The target is a thioredoxin-dependent peroxiredoxin from Spirochaetota: MLSLGSSAPSVPVTDDQDNTVTLQDYSGRNVVVYAYPKDDTPGCTAEACSFRDQSSAIAQAGAIVLGVSPDTPASHRKFKEKYNLNFTLLSDPEHRLLEALGAWGEKTSYGKTSIGVLRSTFIFNPQGILIKSWPKVSPQSHGEEIATFLQEA

The starting binder is a nanobody, numbered sequentially along its chain: QVQLVESGGGSVQAGGSLRLSCAASGTTFRLGEIGWFRQAPGKEREGVAALDLIKGKTYYADSVKGRFTVSLDNAKNTVYLQMNSLKPEDTALYYCAAARPHDYDIYDEDEMNYWGQGTQVTVSA

Here is the predicted structure of the unmutated complex.
């Protein structure tokens, strides 16, 4: 997992409108980056909807939200349309940004080991410095958890 | 709407056996995976055993391999967890959960579509 005080990774990815971006393109505000496994699964939908439902509180705290998964930009657009998501989703199909964040690794359930996205969240300050991370995330009310953190910070 | 109901929990001494049942009802859709999870007091919920209905494969956590067996009775729409050689550390609230057929791997419990209410298993020394 990326260490507190580190700079945001300079890894190019594609946003949901097919633009090439880096995390630095969002500098000047607090940036919430959350990593999730896959569009339109039960857990990932709950997580995305929790951020959508807290979007006003997060914006009032001076932050923006970026989701990151290996899905394509086209998949992201369908996911956003289906659930009326109001924040940017970043496409990282080769998991380069996810690896740089430390959000790509082994997961074991039922004795079955696989490699994939580790559900996690990172907050970068306006200078692009990591000030907080969640190495494990329970998705159901995570947007509320983030909004609360930003209000108290 | 799928409903999952666990039964068969109870108290047993170490070395004993219990069989948990998870009855599925409520709809005509097919299930893709059925899993058993448990949560001991003060611990995070963990996956114990699963039956992948698409691949026909079973999985077990290392802590229960050789002692627990998952099986399916299609006629009754019921999944069983046979628990043998029980230990005090098996004490937990046991849940069954089910996922619809899908083309992605289940990495955590947050991707299960349906959950039962749980049944308590207590194993005394």
């Amino acid at each position: 997992m990326l260490s507190l005080g580190s700079s945001a990774p300079s890894v190019p990815v594609t946003d949901d409108q097919d633009n090439t971006v880096t995390l630095q393109d969002y500098s000047g505000r607090n940036v919430v980056v959350y990593a999730y496994p896959k569009d339109d699964t039960p857990g990932c939908t709950a997580e995305a909807c929790s951020f959508r439902d807290q979007s006003s509180a997060i914006a009032q705290a001076g932050a923006i939200v970026l989701g990151v998964s290996p899905d394509t930009p086209a998949s992201h657009r369908k996911f956003k349309e289906k659930y009326n998501l109001n924040f940017t989703l970043l496409s990282d199909p080769e998991h380069r940004l996810l690896e740089a964040l430390g959000a790509w690794g082994e997961k074991t359930s039922y004795g079955k080991t696989s490699i994939g996205v580790l559900r996690s969240t990172f907050i970068f300050n306006p200078q692009g410095i990591l000030i907080k991370s969640w190495p494990k995330v329970s998705p159901q009310s995570h947007g509320e958890e983030i909004a609360t953190f930003l209000q108290e910070a | 709407q799928v409903q999952l109901v666990e039964s068969g929990g109870g108290s047993v001494q170490a070395g004993g056996s219990l069989r948990l049942s998870c009855a599925a009802s409520g709809t005509t859709f097919r299930l893709g995976e059925i899993g058993w999870f448990r949560q001991a007091p003060g611990k995070e919920r963990e996956g114990v055993a699963a039956l992948d209905l698409i691949k026909g494969k079973t999985y077990y956590a290392d802590s229960v391999k050789g002692r627990f067996t998952v099986s399916l009775d299609n006629a009754k729409n019921t999944v069983y967890l046979q628990m043998n050689s029980l230990k005090p550390e098996d004490t937990a609230l046991y849940y069954c959960a089910a996922a619809r057929p899908h083309d992605y791997d289940i990495y955590d419990e947050d991707e299960m579509n349906y959950w039962g209410q749980g049944t308590q298993v207590t194993v005394s020394a």

The structures and binding effects described here, however plausible, are computed predictions and not measurements.

## Step 1: binder Tyr104 and Asp108

Changing Tyr104 to Thr and Asp108 to Asn, both in the binder's CDR3 loop, is predicted to reduce affinity. In the starting design, Tyr104 rests against target Lys38 and Thr41, while Asp108 forms a salt bridge with target Lys107. Threonine has less reach and asparagine has no charge, so either could be responsible. The variant cannot be placed reliably on the target, which leaves its contacts unknown. The starting design remains the current lead, on which each step builds until a variant beats it.

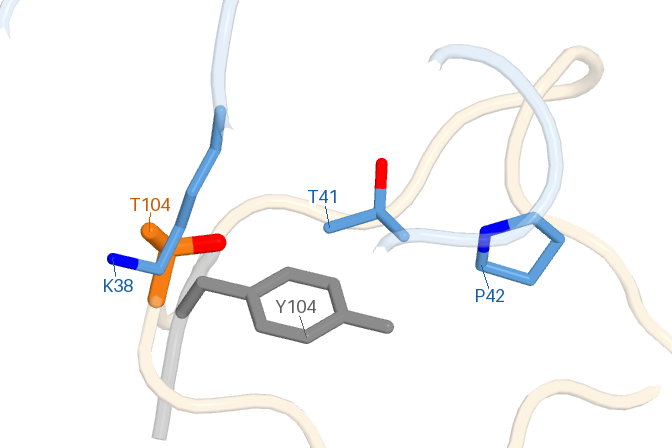
Binder Tyr104 to Thr beside target Lys38, Thr41 and Pro42, with the old side chain gray, the new one orange and target residues blue. The close-ups each come from a single predicted structure, whose polar contacts are dashed; the text counts only contacts that most of the models share.

## Step 2: binder Ala50 and Asp108

With Ala50 to Lys and Asp108 to Tyr, the binder's predicted hold on the target loosens sharply. Ala50, in CDR2, lies against target Tyr110, where a long, charged lysine may not fit. Tyrosine at 108 also gives up the charge that pairs with target Lys107. Without a dependable model of this complex, both explanations are inferences.

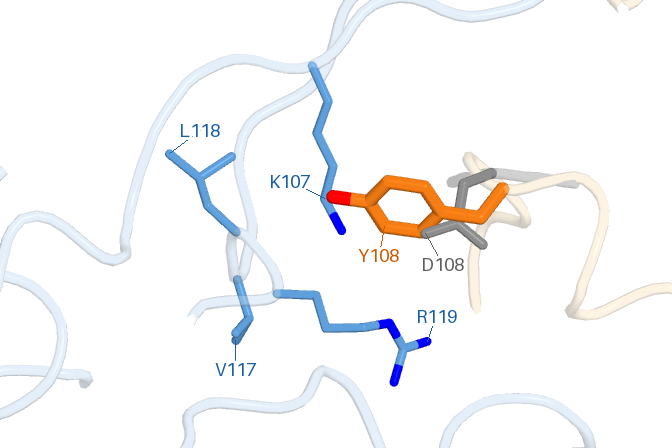
Binder Asp108 to Tyr near target Lys107, Val117 and Arg119.

## Step 3: binder Asp108 and Asp110

The variant with Asp108 to Gln and Asp110 to Ile, modelled with the target, is seemingly a much weaker binder. Asp110, in CDR3, makes a backbone-to-backbone hydrogen bond with target Gly43 and touches target Pro139. Isoleucine could in principle keep such a bond, but the new arrangement is unresolved. Removing two negative charges near target Lys107 and Arg119 may be the cost.

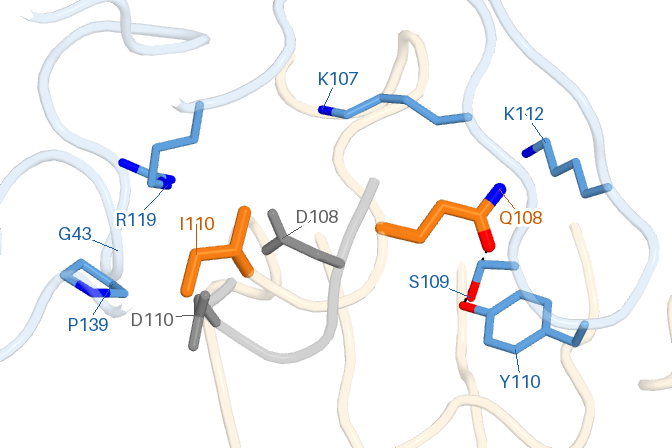
Binder Asp110 to Ile and Asp108 to Gln, with target Gly43, Lys107, Arg119 and Pro139.

## Step 4: binder Tyr107 and Asp110

In the computed complex, Tyr107 to Ser with Asp110 to Glu is an affinity-reducing pair. Binder Tyr107, in CDR3, leans on target Lys107 and Ser114, a surface that serine probably cannot cover. Glutamate keeps the charge at 110 but carries it farther out. No trustworthy structure emerges to show what either does.

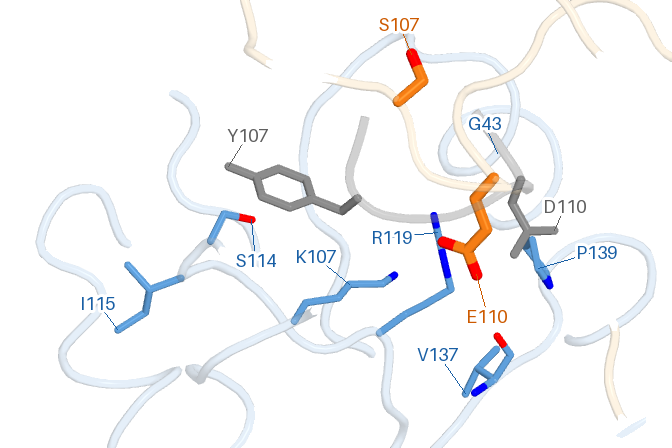
Binder Asp110 to Glu and Tyr107 to Ser, overlaid on the current lead's pose, with target Gly43, Lys107, Ser114 and Pro139.

## Step 5: binder Glu33 and Tyr107

With Glu33 to Ile and Tyr107 to Phe, the modelled hold loosens greatly. Glu33, in CDR1, only grazes target Tyr110, and phenylalanine keeps the ring that meets target Lys107 and Ser114. Both changes remove polar groups, but the old contacts do not explain so large a loss, and the new ones are uncertain.

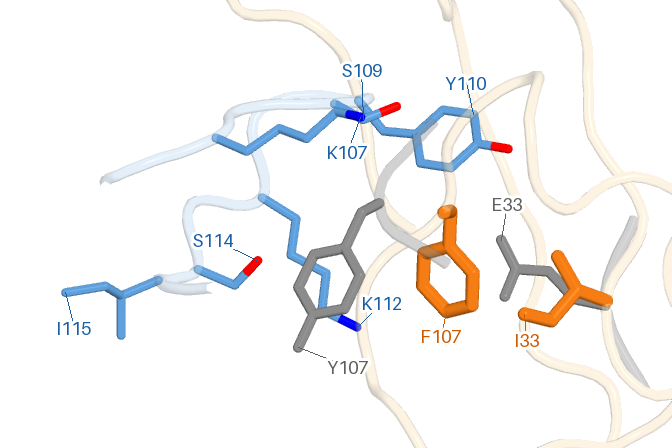
Binder Tyr107 to Phe and Glu33 to Ile, overlaid on the current lead's pose, with target Lys107, Tyr110 and Ser114.

## Step 6: binder Gly35 and Tyr107

The variant with Gly35 to Asn and Tyr107 to Gln is, as modelled, a weaker binder. Gly35, in CDR1, has no lasting contact, whereas asparagine hydrogen-bonds to target Tyr110. Gln107 meets the same tyrosine and makes a backbone hydrogen bond with target Ser109, and binder Asp110 gains a salt bridge to target Arg119.

However, binder Phe37 leaves target Tyr110, binder Tyr59 leaves target Lys112, and Asp110 loses its backbone bond to target Gly43. The new polar contacts apparently do not repay these losses.

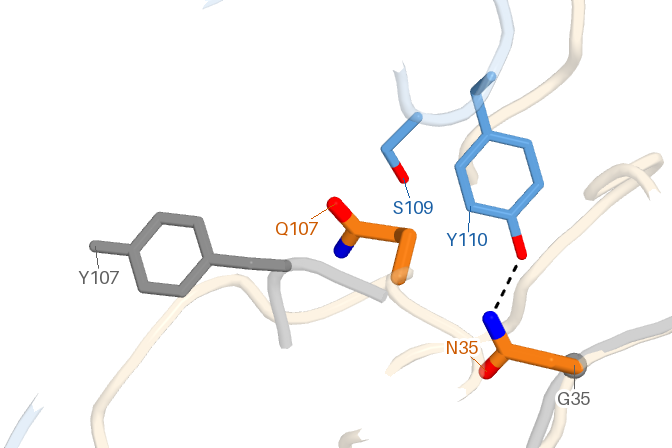
Binder Tyr107 to Gln and Gly35 to Asn beside target Ser109 and Tyr110, with the old binder overlaid on the new pose.

## Step 7: binder Asp108 and Asp110

Changing Asp108 to Thr and Asp110 to Ser is predicted to reduce affinity severely. Both replacements are small and polar, yet neither can form a salt bridge like that between Asp108 and target Lys107. The variant's placement is unclear, but the resemblance to step 3 suggests that polarity alone cannot stand in for these two acids.

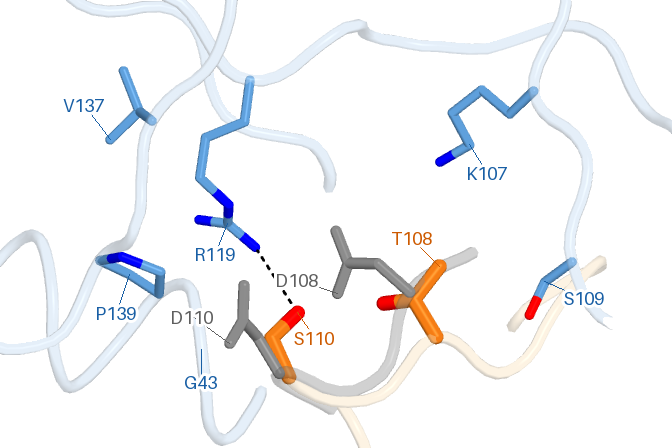
Binder Asp110 to Ser and Asp108 to Thr, with target Gly43, Lys107, Arg119 and Pro139.

## Step 8: binder Gly35, Asp108 and Glu111

With Gly35 to Ser, Asp108 to Tyr and Glu111 to Pro, the expected hold becomes far looser. Glu111, in CDR3, hydrogen-bonds to target Thr41 and the backbone of target Gly43, and pairs with target Arg119. Proline has no carboxylate for these jobs and restricts the loop's shape. It is a likely contributor, although the charge at 108 goes too and the model settles on no clear complex.

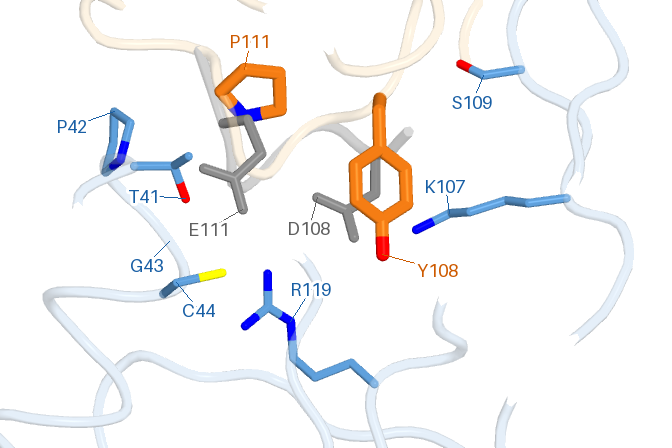
Binder Glu111 to Pro and Asp108 to Tyr, overlaid on the current lead's pose, with target Thr41, Gly43, Lys107 and Arg119.

## Step 9: binder Asp110 and Glu111

Modelled with the target, the variant with Asp110 to Ala and Glu111 to Ala seems a far weaker binder. Both original residues engage target Gly43, but Asp110 uses its backbone, which alanine retains. The new geometry is unknown, though a methyl group at 111 cannot replace the carboxylate's links to target Thr41, Gly43 and Arg119.

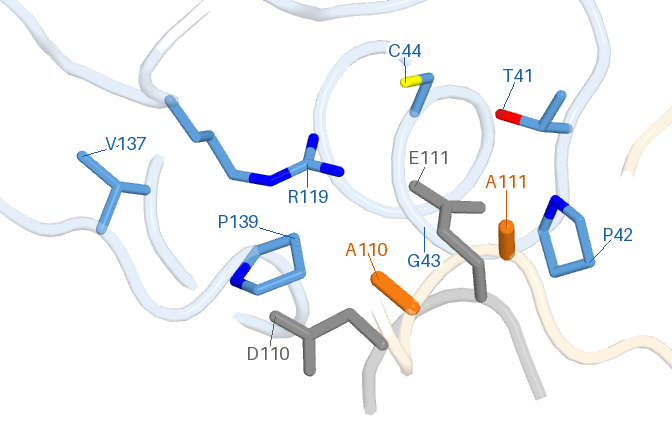
Binder Asp110 to Ala and Glu111 to Ala, with target Thr41, Gly43, Arg119 and Pro139.

## Step 10: binder Gly35 and Tyr104

For the modelled complex, Gly35 to Asn with Tyr104 to Thr is affinity-reducing. Asn35 again hydrogen-bonds to target Tyr110, but Thr104 no longer reaches target Lys38 or Thr41. Binder Asp103 picks up a salt bridge with that lysine, while binder Phe37 and Tyr107 lose their packing. Two polar links seem poor compensation for three disengaged rings.

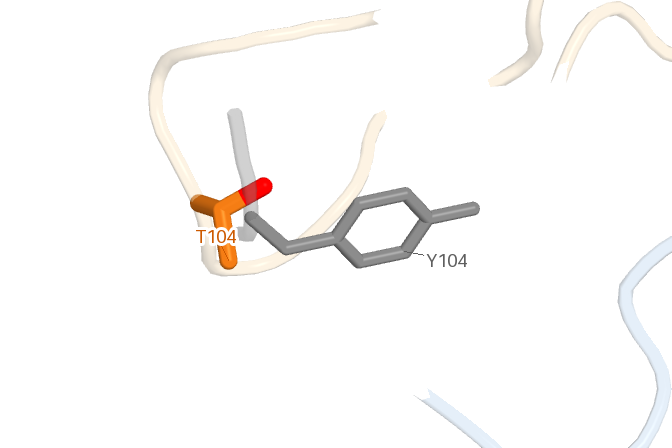
Binder Tyr104 to Thr, with the old binder overlaid on the new pose and no target residue near enough to draw.

## Step 11: binder Arg100, Tyr104 and Asp105

With Arg100 to Lys, Tyr104 to Asp and Asp105 to Pro, all in CDR3, the predicted hold loosens. Before and after, position 100 has no stable partner and position 105 only brushes target Lys112. Asp104 loses the tyrosine's contacts without pairing with target Lys38, and binder Tyr107 comes away from target Lys107 and Ser114. Lost packing is again a plausible cause.

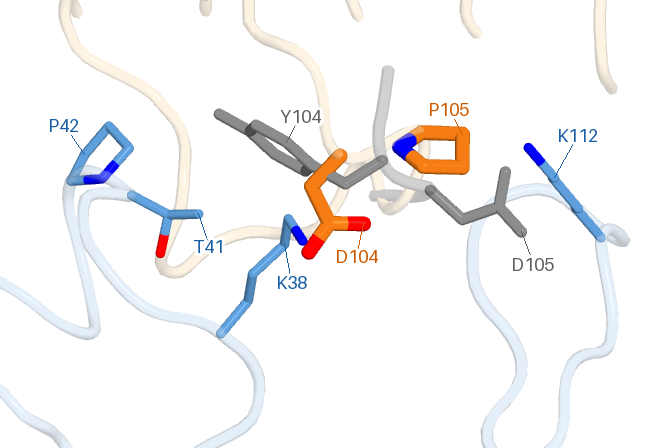
Binder Tyr104 to Asp and Asp105 to Pro, with target Lys38, Thr41 and Lys112.

## Step 12: binder Glu33 and Glu111

The variant with Glu33 to Tyr and Glu111 to Leu is computed to bind much more weakly. Leucine is close to glutamate in size, but its side chain can neither hydrogen-bond to target Thr41 and Gly43 nor balance target Arg119. No reliable arrangement is found, and extra bulk at 33, beside target Tyr110, may also contribute.

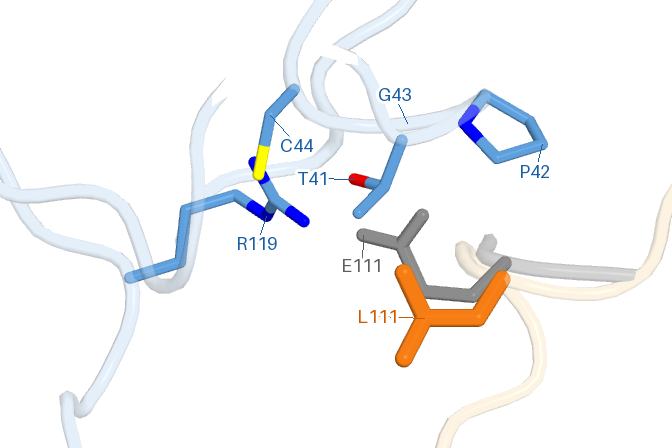
Binder Glu111 to Leu, overlaid on the current lead's pose, with target Thr41, Gly43 and Arg119.

## Step 13: binder Tyr104 and Glu111

Changing Tyr104 to Asn and Glu111 to Arg lowers the predicted affinity. The ring that covers target Lys38 and Thr41 is gone, and the partner of target Arg119 turns positive. Repulsion is a reasonable guess, but the complex is too uncertain to show it.

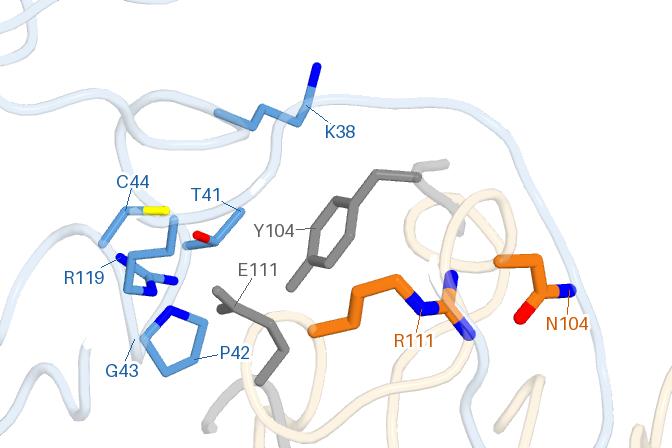
Binder Glu111 to Arg and Tyr104 to Asn, with target Lys38, Thr41, Gly43 and Arg119.

## Step 14: binder Gly35, Tyr59 and Asp110

With Gly35 to Phe, Tyr59 to Phe and Asp110 to Tyr, the binder's predicted hold tightens. Phe35 reaches target Tyr110, which binder Phe37 now leaves, and Phe59 in CDR2 preserves the contacts with target Tyr110 and Lys112. The binder's own new Tyr110 keeps the backbone bond to target Gly43 and the contact with target Pro139, adding packing and a hydrogen bond at target Ser138.

In the framework, binder Tyr60 and Ala61 gain backbone bonds to target Gly111 and Tyr110, respectively. Added aromatic surface probably helps, though no single change can take the credit. This variant becomes the current lead.

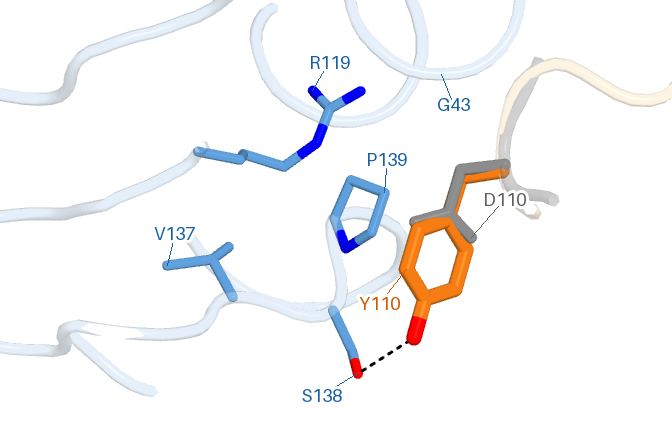
Binder Asp110 to Tyr, with target Gly43, Ser138 and Pro139.

## Step 15: binder Glu33, Phe35 and Phe59

The variant with Glu33 to Gln, Phe35 to Met and Phe59 to Leu, modelled with the target, appears a much weaker binder. In the current lead, Glu33 forms a salt bridge with target Lys112, and both phenylalanines press against target Tyr110. Removing the charge and both rings may undermine the grip on this target loop, although the new contacts cannot be assigned.

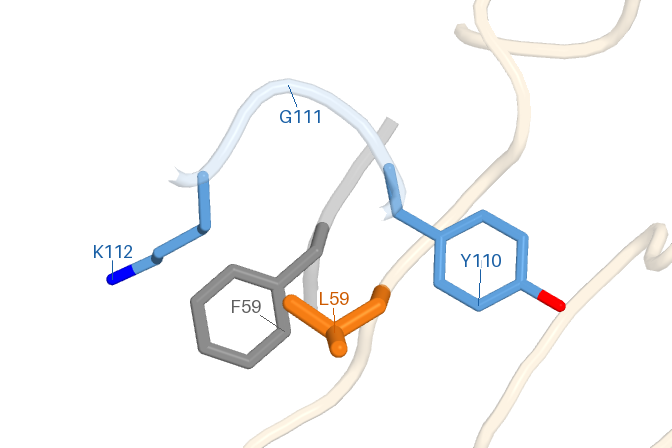
Binder Phe59 to Leu beside target Tyr110, Gly111 and Lys112.

## Step 16: binder Phe59 and Tyr107

In the computed complex, Phe59 to Tyr with Tyr107 to Leu is affinity-enhancing. The restored Tyr59 touches target Gly111 as well as Tyr110 and Lys112. Binder Tyr107 lies against target Pro37 in the current lead, whereas leucine settles on target Ser114 and Gly116 and makes a backbone hydrogen bond with target Lys107. Its compact, branched shape may suit these strands.

Binder Asp105 gains a salt bridge to target Lys112 and contact with target Ser114. A backbone bond from binder Gly47 to target Tyr110 appears as the two gained in step 14 disappear. Both changes pass into the current lead, their separate contributions unknown.

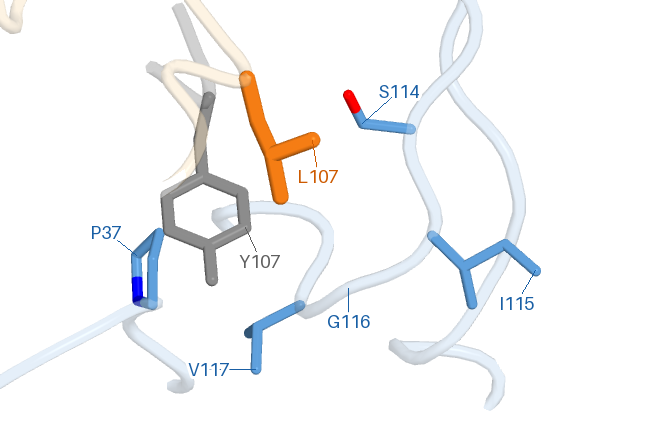
Binder Tyr107 to Leu, with target Pro37, Ser114 and Gly116.

## Step 17: binder Tyr104, Tyr110 and Asn113

With Tyr104 to Asp, Tyr110 to Asp and Asn113 to Tyr, the modelled hold loosens greatly. Position 104 lets go of target Lys38 and Thr41, while position 110 keeps target Gly43 and Pro139 but loses Ser138. The recent contacts of binder Gly47 and Asp105 vanish too. Tyr113, in CDR3, sits against target Pro42, which asparagine only skims, but this apparently cannot offset the losses.

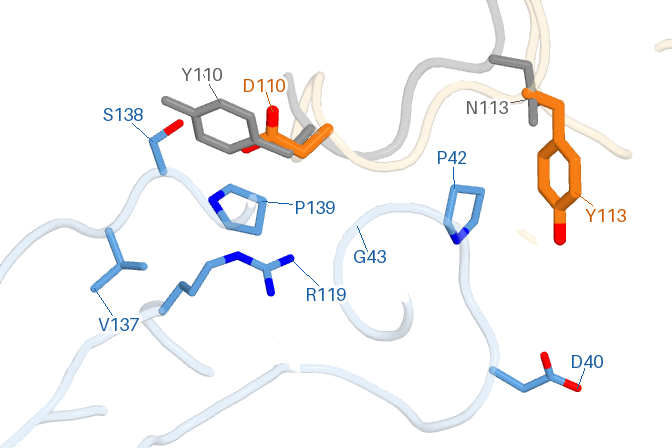
Binder Tyr110 to Asp and Asn113 to Tyr, with target Pro42, Gly43, Ser138 and Pro139.

## Step 18: binder Tyr104, Tyr110 and Asn113

The variant with Tyr104 to Trp, Tyr110 to Arg and Asn113 to Asp is predicted to be a far weaker binder. Tryptophan may be too bulky against target Lys38 and Thr41, and arginine trades the ring on target Ser138 and Pro139 for a positive charge near target Arg119. With no credible placement, these effects and that of Asp113 remain conjecture.

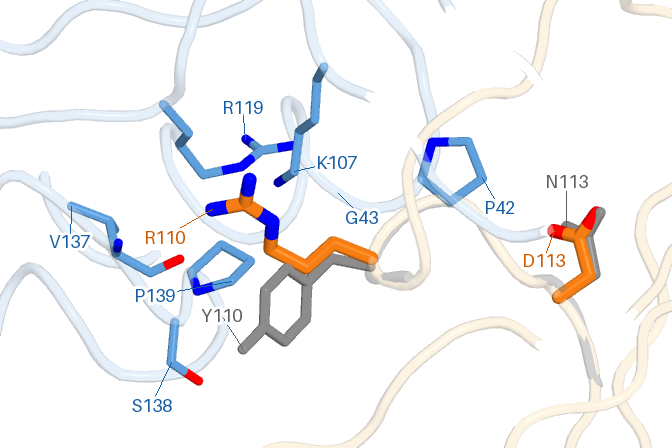
Binder Tyr110 to Arg and Asn113 to Asp, overlaid on the current lead's pose, with target Pro42, Arg119, Ser138 and Pro139.

## What the predictions favor

The best design comes from step 16 and carries Gly35 to Phe, Tyr107 to Leu and Asp110 to Tyr: QVQLVESGGGSVQAGGSLRLSCAASGTTFRLGEIFWFRQAPGKEREGVAALDLIKGKTYYADSVKGRFTVSLDNAKNTVYLQMNSLKPEDTALYYCAAARPHDYDILDEYEMNYWGQGTQVTVSA

It is predicted to bind far better than the start, with moderate confidence in its modelled interface.

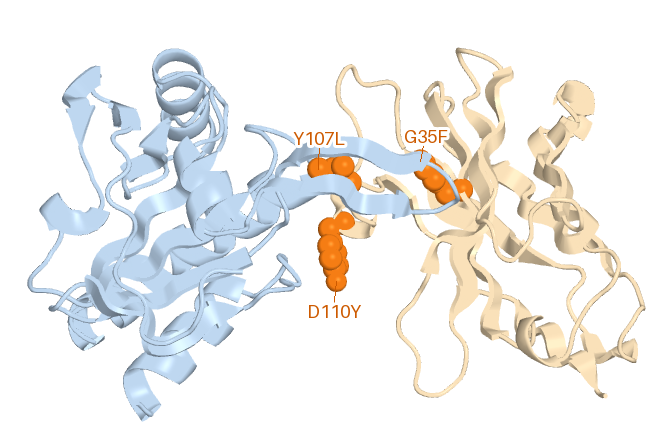
The final complex, with the target pale blue, the binder pale orange and side chains that differ from the start as orange spheres.

The predictions favor surrounding target Tyr110 with aromatic rings at binder positions 35 and 59, small alanines at 50 and 61, and backbone bonds from Gly47 and Tyr60. In CDR3, they favor Tyr104 against target Lys38 and Thr41, Leu107 against target Ser114 and Gly116, and binder Tyr110 against target Ser138 and Pro139.

They also favor acids facing the target's positive charges. Binder Glu111 links target Thr41, Gly43 and Arg119, and binder Asp108 ends up paired with the same arginine. Binder Asp105 and Glu44 pair with target Lys112 and Lys136, respectively.

The changes to avoid are removing the acids at binder positions 108 and 111, shrinking Tyr104, and trading packing for scattered polar contacts. Because every step combines changes, these preferences are inferred from patterns across variants.